The target is bacterioferritin.

Target sequence: MKGDAKVIEYLQEVLTAELTAINQYFLHAEMMENWGYERLAKITRKESIEEMVHAEKLLHRMLYLDASPNMSELFPLRIGQTVKEQIENDLAVEYDAVPRLNKAINAAVAAGDNGSRDLFESILKDEEHHVDYLEAQLHMIKEMGYENYLAQNMKEHE

Starting minibinder sequence: SSILEPFYLLFYQILKNLAKVKGKNVSEKEAQEALARVKKIGLSGDTPESFYLIAKSVIREVLK

All structures and effects on binding are computed predictions, untested by experiment.

## Mutant 1: Asn17Phe and Tyr52Asp

Within the binder, the Asn17Phe and Tyr52Asp substitutions together decrease predicted affinity. In the starting design, Asn17 on helix 1 touches target Leu27, while Tyr52 on helix 3 lies against target Phe26, Arg45, Ser48, Ile49 and Met52. The mutant cannot be placed reliably on the target. Losing the broad aromatic surface may be costly, but the two effects are not separated, and neither substitution is kept.

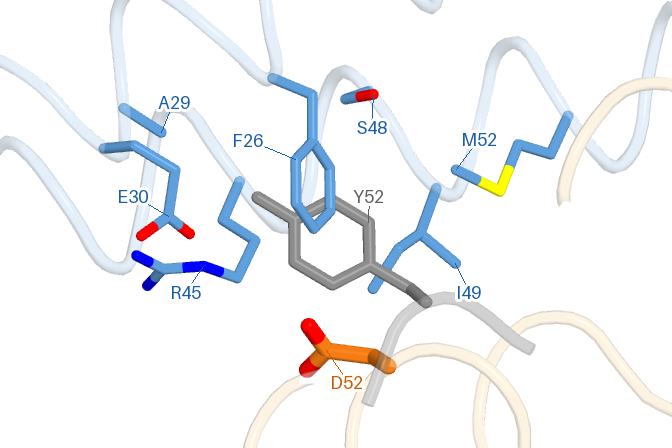
Tyr52Asp near target Phe26, Arg45, Ile49 and Met52, with the old side chain gray, the new one orange and target residues blue. Dashes in these pictures mark polar contacts in a single prediction; only those that persist from model to model count as bonds in the text.

## Mutant 2: Asn17Trp

With Asn17Trp, the binder's predicted affinity falls. The small amide rests against target Leu27, whereas the tryptophan mutant has no dependable bound model. The site may lack room for an indole ring. Asn17 stays.

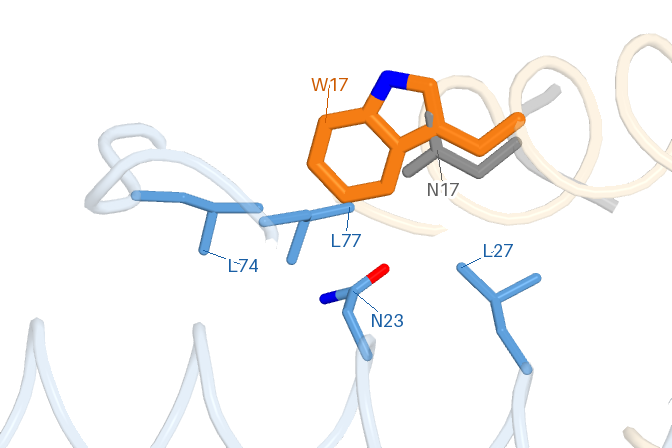
Asn17Trp overlaid on the earlier pose, with target Asn23, Leu27, Leu74 and Leu77.

## Mutant 3: Phe51Trp

For Phe51Trp in the binder, the predicted binding verdict is steady. Phe51 on helix 3 touches target Met52, while tryptophan makes no persistent contact, suggesting that this interaction is dispensable here. The starting design remains the best design so far.

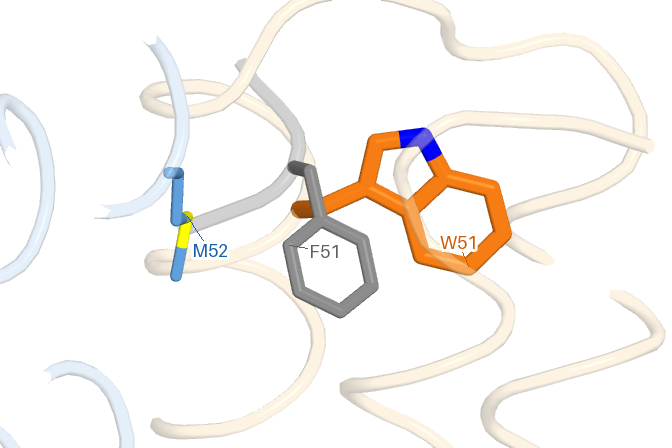
Phe51Trp beside target Met52.

## Mutant 4: Ile14Arg

The Ile14Arg substitution is predicted to leave the binder less able to bind. Ile14 on helix 1 sits against target Asn23 and Phe26 and forms a backbone hydrogen bond to that asparagine. Arginine yields no credible complex, perhaps because its charge is poorly accommodated where a compact hydrophobic group fits. Ile14 is retained.

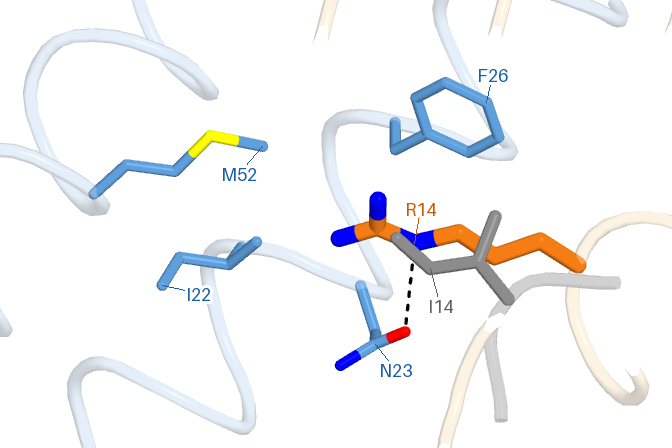
Ile14Arg with target Ile22, Asn23, Phe26 and Met52.

## Mutant 5: Lys56Arg

Within the binder, Lys56Arg increases predicted affinity. Lys56 on helix 3 forms salt bridges with target Glu30 and Glu33, close to the like charge of target Arg45. Arginine preserves this arrangement and also lies against Glu30, plausibly helped by its broad guanidinium group. Elsewhere, binder Leu9 reaches target Met71, and binder Asn17 gains a hydrogen bond to target Asn23. This becomes the best design so far.

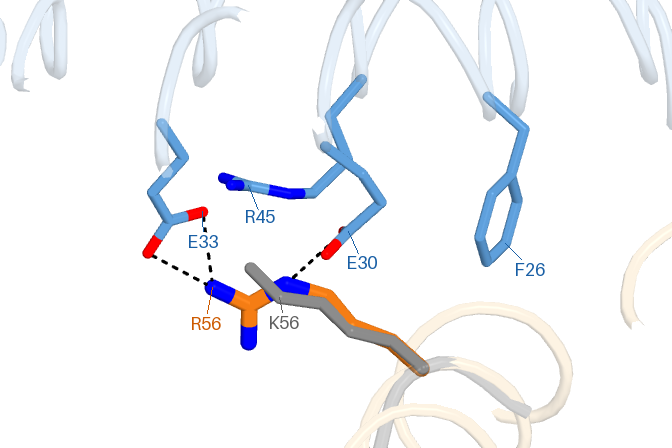
Lys56Arg with target Phe26, Glu30, Glu33 and Arg45.

## Mutant 6: Leu10Ile and Ser57Glu

With Leu10Ile and Ser57Glu, computed affinity stays about where it was. Leu10 on helix 1 contacts target Ile22 and Met52; isoleucine contacts target Leu19 and Ile22, exchanging one hydrophobic neighbor for another. Binder position 57 on helix 3 has no lasting contact in either form. Neither substitution is carried forward.

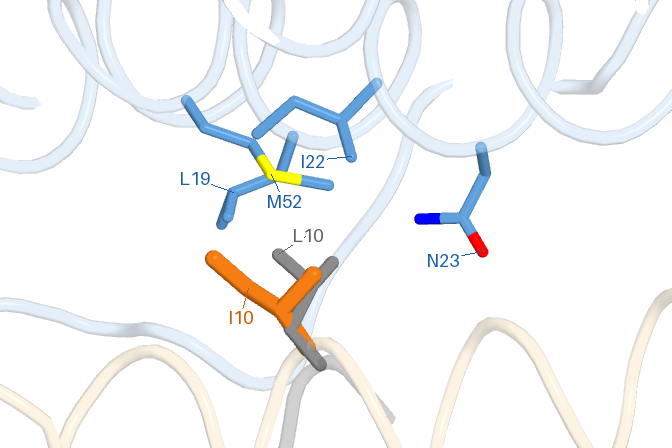
Leu10Ile with target Leu19, Ile22, Asn23 and Met52.

## Mutant 7: Leu18Met

For Leu18Met in the binder, predicted binding is greatly improved. Both side chains reach from helix 1 to target Leu27 and Glu30, so the contacts alone do not explain the gain. Unbranched, flexible methionine may follow this surface more closely. The best design so far now carries Met18 and Arg56.

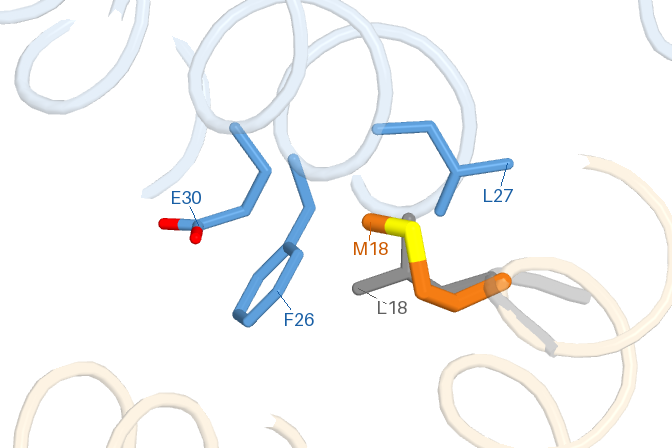
Leu18Met with target Phe26, Leu27 and Glu30.

## Mutant 8: Val21Arg and Arg56Lys

The Val21Arg and Arg56Lys pair is expected to leave the binder far less able to bind. Val21 on helix 1 meets target Leu27, Met31 and Ile79; arginine loses Met31 and hydrogen-bonds to target Gln81. Lys56 forms salt bridges with target Glu30 and Glu33, where Arg56 in this background bridges only Glu33.

Binder Leu10 and Tyr52 gain interactions, but binder Leu9 and Gln13 lose theirs with target Met71, and binder Asn17 leaves target Leu27. A charge on the hydrophobic patch may unsettle helix 1, although Val21Arg is not tested alone. Both substitutions are dropped.

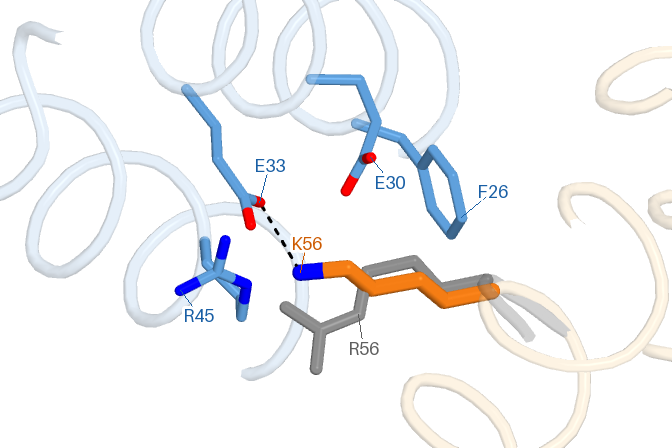
Arg56Lys with target Phe26, Glu30, Glu33 and Arg45.

## Mutant 9: Glu49Tyr and Phe51Trp

Within the binder, Glu49Tyr and Phe51Trp together sharply decrease modeled affinity. These helix 3 positions still touch target Ile49 and Met52, respectively, and binder Tyr52 loses target Ser48, which hardly explains so large a drop. Phe51Trp alone is neutral in the starting design, pointing tentatively to Tyr49 or to the pairing of bulky rings. Neither is kept.

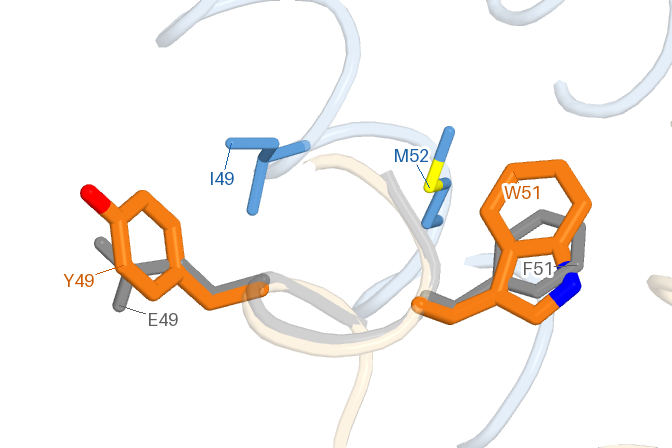
Glu49Tyr and Phe51Trp with target Ile49 and Met52.

## Mutant 10: Leu10Glu and Glu49Trp

With Leu10Glu and Glu49Trp, predicted affinity falls steeply. Beforehand, Leu10 contacts target Ile22 and Glu49 contacts target Ile49; afterward, the binder's placement is uncertain. Burying a carboxylate against a hydrophobic surface could be responsible, as could the added bulk at position 49. The pair is discarded.

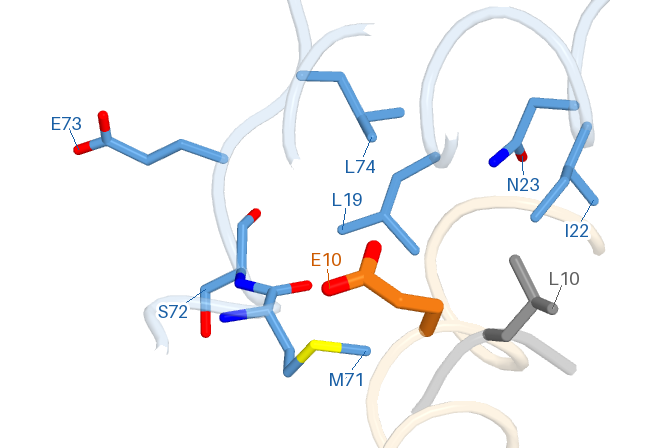
Leu10Glu overlaid on the earlier pose, near target Leu19, Ile22, Asn23, Met71 and Leu74.

## Mutant 11: Asn17Arg

For Asn17Arg in the binder, the predicted binding verdict is much worse. In the best design so far, Asn17 hydrogen-bonds to target Asn23 and nestles against target Leu27 and Leu77. Arginine gives no trustworthy bound structure. Together with the tryptophan result, this suggests a site suited to a small polar group, and Asn17 stays.

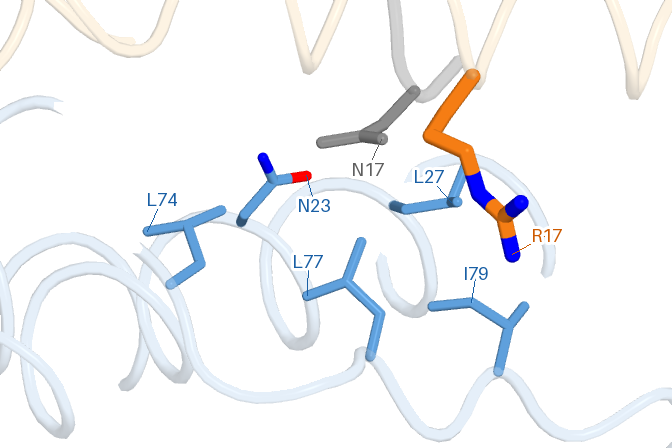
Asn17Arg with target Asn23, Leu27, Leu74, Leu77 and Ile79.

## Mutant 12: Phe7Tyr and Arg56Lys

The Phe7Tyr and Arg56Lys pair is predicted to leave the binder better able to bind. Phe7 on helix 1 only grazes target Glu56, whereas tyrosine, with its added hydroxyl, rests against it and forms a hydrogen bond. Lys56 adds a salt bridge to target Glu30 while keeping that to Glu33. Binder Tyr52 also gains a hydrogen bond to Glu30, binder Ala55 meets target Phe26, and binder Pro6 loses target Met71.

Because Arg56Lys also occurs in the unfavorable mutant 8, Tyr7 is a plausible contributor, but its effect is not isolated. Both substitutions join Met18 in the best design so far.

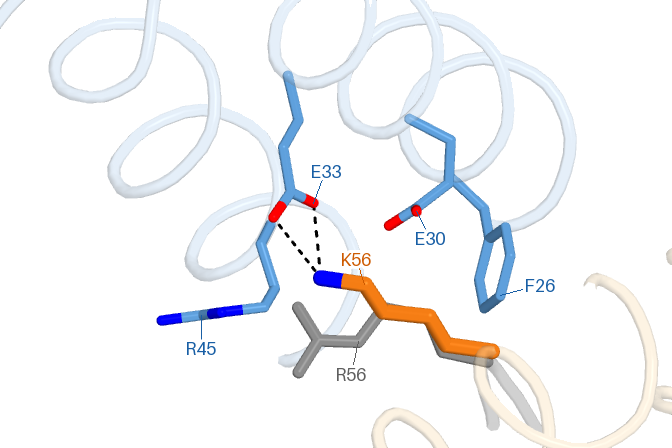
Arg56Lys among target Phe26, Glu30, Glu33 and Arg45.

## Mutant 13: Leu53Asp

Within the binder, Leu53Asp does not appreciably alter predicted affinity. Leu53 on helix 3 has no stable target contact, while aspartate forms a salt bridge with target Arg45. That arginine is no longer close to binder Lys56, and binder Pro48 loses target Val53. Competition from water may limit the value of the new ion pair. Leu53 is retained.

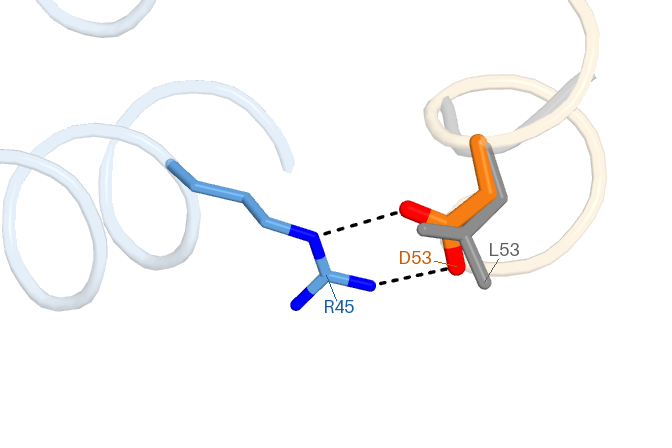
Leu53Asp beside target Arg45.

## Mutant 14: Lys56His

With Lys56His, the binder's computed affinity falls sharply. Salt bridges to target Glu30 and Glu33 give way to a hydrogen bond with Glu30, and binder Tyr52 loses its own bond to that residue, although binder Val21 gains target Leu27. Shorter and mostly uncharged, histidine probably complements this acidic patch less well than lysine or arginine. Lys56 stays.

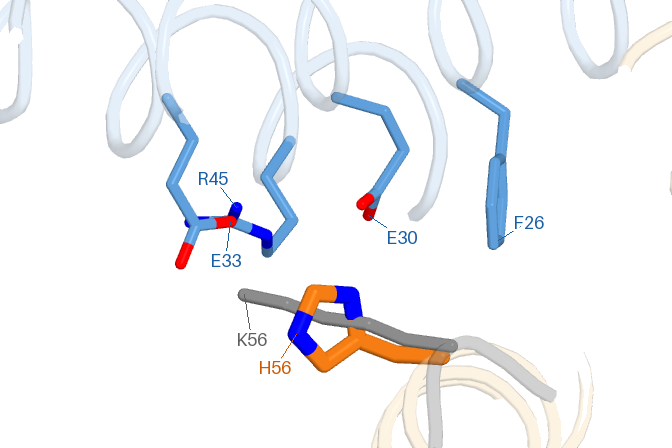
Lys56His with target Phe26, Glu30, Glu33 and Arg45.

## Mutant 15: Tyr52Ile

For Tyr52Ile in the binder, predicted binding is greatly worsened. Isoleucine still meets target Phe26, Arg45 and Ile49 and adds target Met52, but loses target Ser48 and the hydrogen bond to target Glu30. Among other shifts, binder Tyr7 no longer lies against target Glu56, nor binder Met18 against target Phe26. Hydrophobic character alone appears not to replace tyrosine's reach and hydroxyl, and Tyr52 is kept.

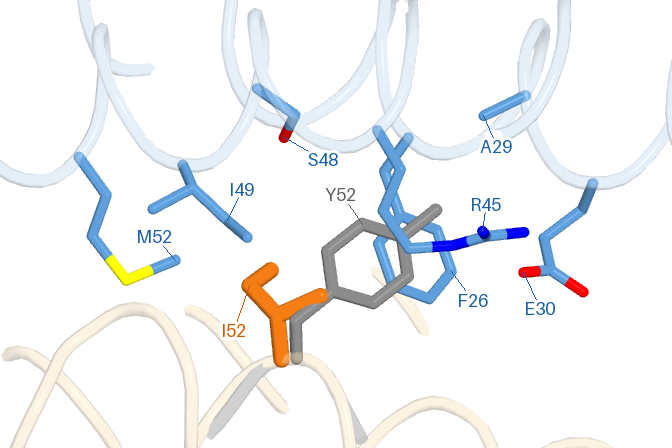
Tyr52Ile near target Phe26, Glu30, Arg45, Ser48, Ile49 and Met52.

## Mutant 16: Leu10Arg

The Leu10Arg substitution is expected to leave the binder much less able to bind. Leu10 sits against target Ile22 and Met52, and no convincing complex emerges with arginine. This nonpolar site seems to disfavor charge, consistent with the paired mutants carrying isoleucine or glutamate here. Leu10 remains.

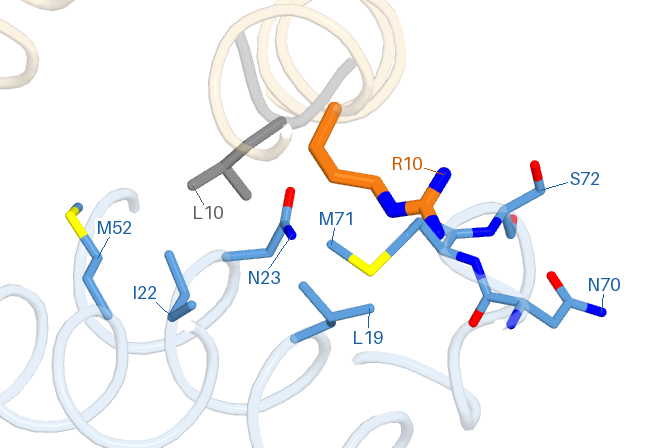
Leu10Arg overlaid on the earlier pose, near target Leu19, Ile22, Met52 and Met71.

## Mutant 17: Phe51Tyr

Within the binder, Phe51Tyr greatly decreases predicted affinity. Either ring touches target Met52, but binder Tyr7, Met18 and Val21 lose their packing against target Glu56, Phe26 and Ile79, respectively. Since the larger tryptophan is tolerated alone in the starting design, a poorly accommodated hydroxyl seems a likelier cause than size. Phe51 is retained.

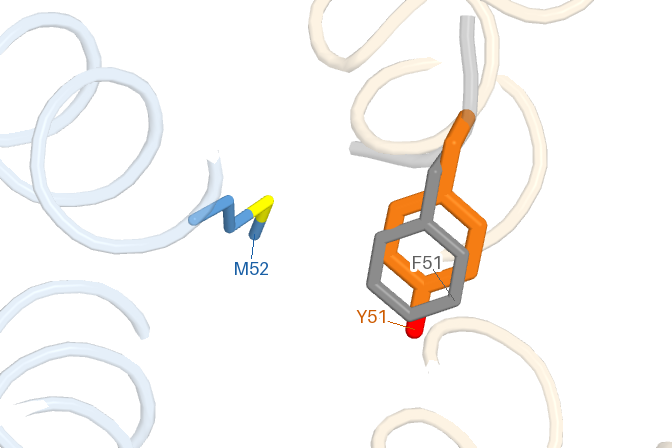
Phe51Tyr beside target Met52.

## Mutant 18: Pro6Met

With Pro6Met, the binder's predicted affinity rises. Pro6 on helix 1 contacts only target Leu59, whereas methionine extends across target Leu19, Ala55, Glu56, Leu59 and Met71, apparently filling a largely hydrophobic recess. Binder Tyr7, Leu10 and Gln13 gain target Met52, Leu19 and Leu74, respectively, while binder Pro48 and Ile59 lose target Val53 and Phe26. The substitution is carried forward.

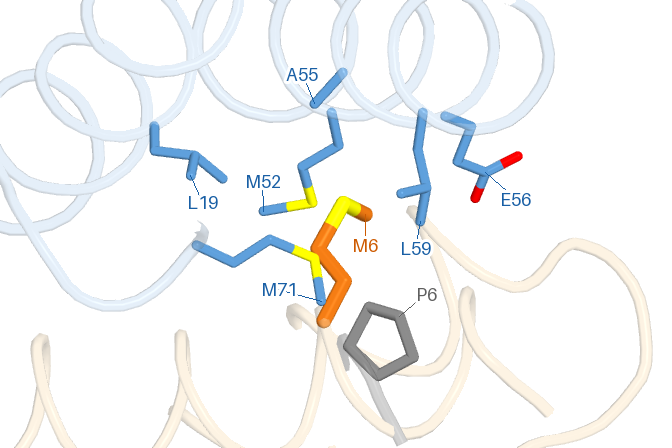
Pro6Met with target Leu19, Met52, Ala55, Glu56, Leu59 and Met71.

## Overall best design and target preferences

Mutant 18 is the best design overall, with far better predicted binding than the start and a confidently modeled interface. It carries Pro6Met, Phe7Tyr and Leu18Met, with position 56 back at lysine.

Final sequence: SSILEMYYLLFYQILKNMAKVKGKNVSEKEAQEALARVKKIGLSGDTPESFYLIAKSVIREVLK

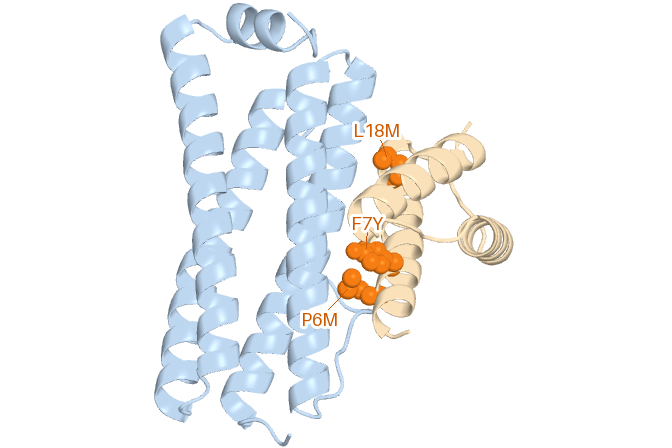
The final complex, with the target pale blue, the binder pale orange and the substituted side chains Met6, Tyr7 and Met18 as orange spheres.

Along binder helix 1, the predictions favor well-fitted hydrophobic side chains: methionine at 6 near target Leu19, Leu59 and Met71, leucine or isoleucine at 10 against target Ile22, isoleucine at 14 against target Phe26, and methionine at 18 against target Leu27 and Glu30. Among them, binder Tyr7 and the compact Asn17 supply hydrogen bonds to target Glu56 and Asn23. On helix 3, they favor phenylalanine at 51, tyrosine at 52 to span target Phe26, Glu30 and Ile49, and lysine or arginine at 56 facing target Glu30 and Glu33.

The predictions disfavor arginine at binder positions 10 and 14, large residues at 17, tyrosine at 51, isoleucine at 52 and histidine at 56. Binder Glu10, Arg21, Asp52 and aromatic residues at 49 also warrant caution, although the evidence against them comes only from paired substitutions.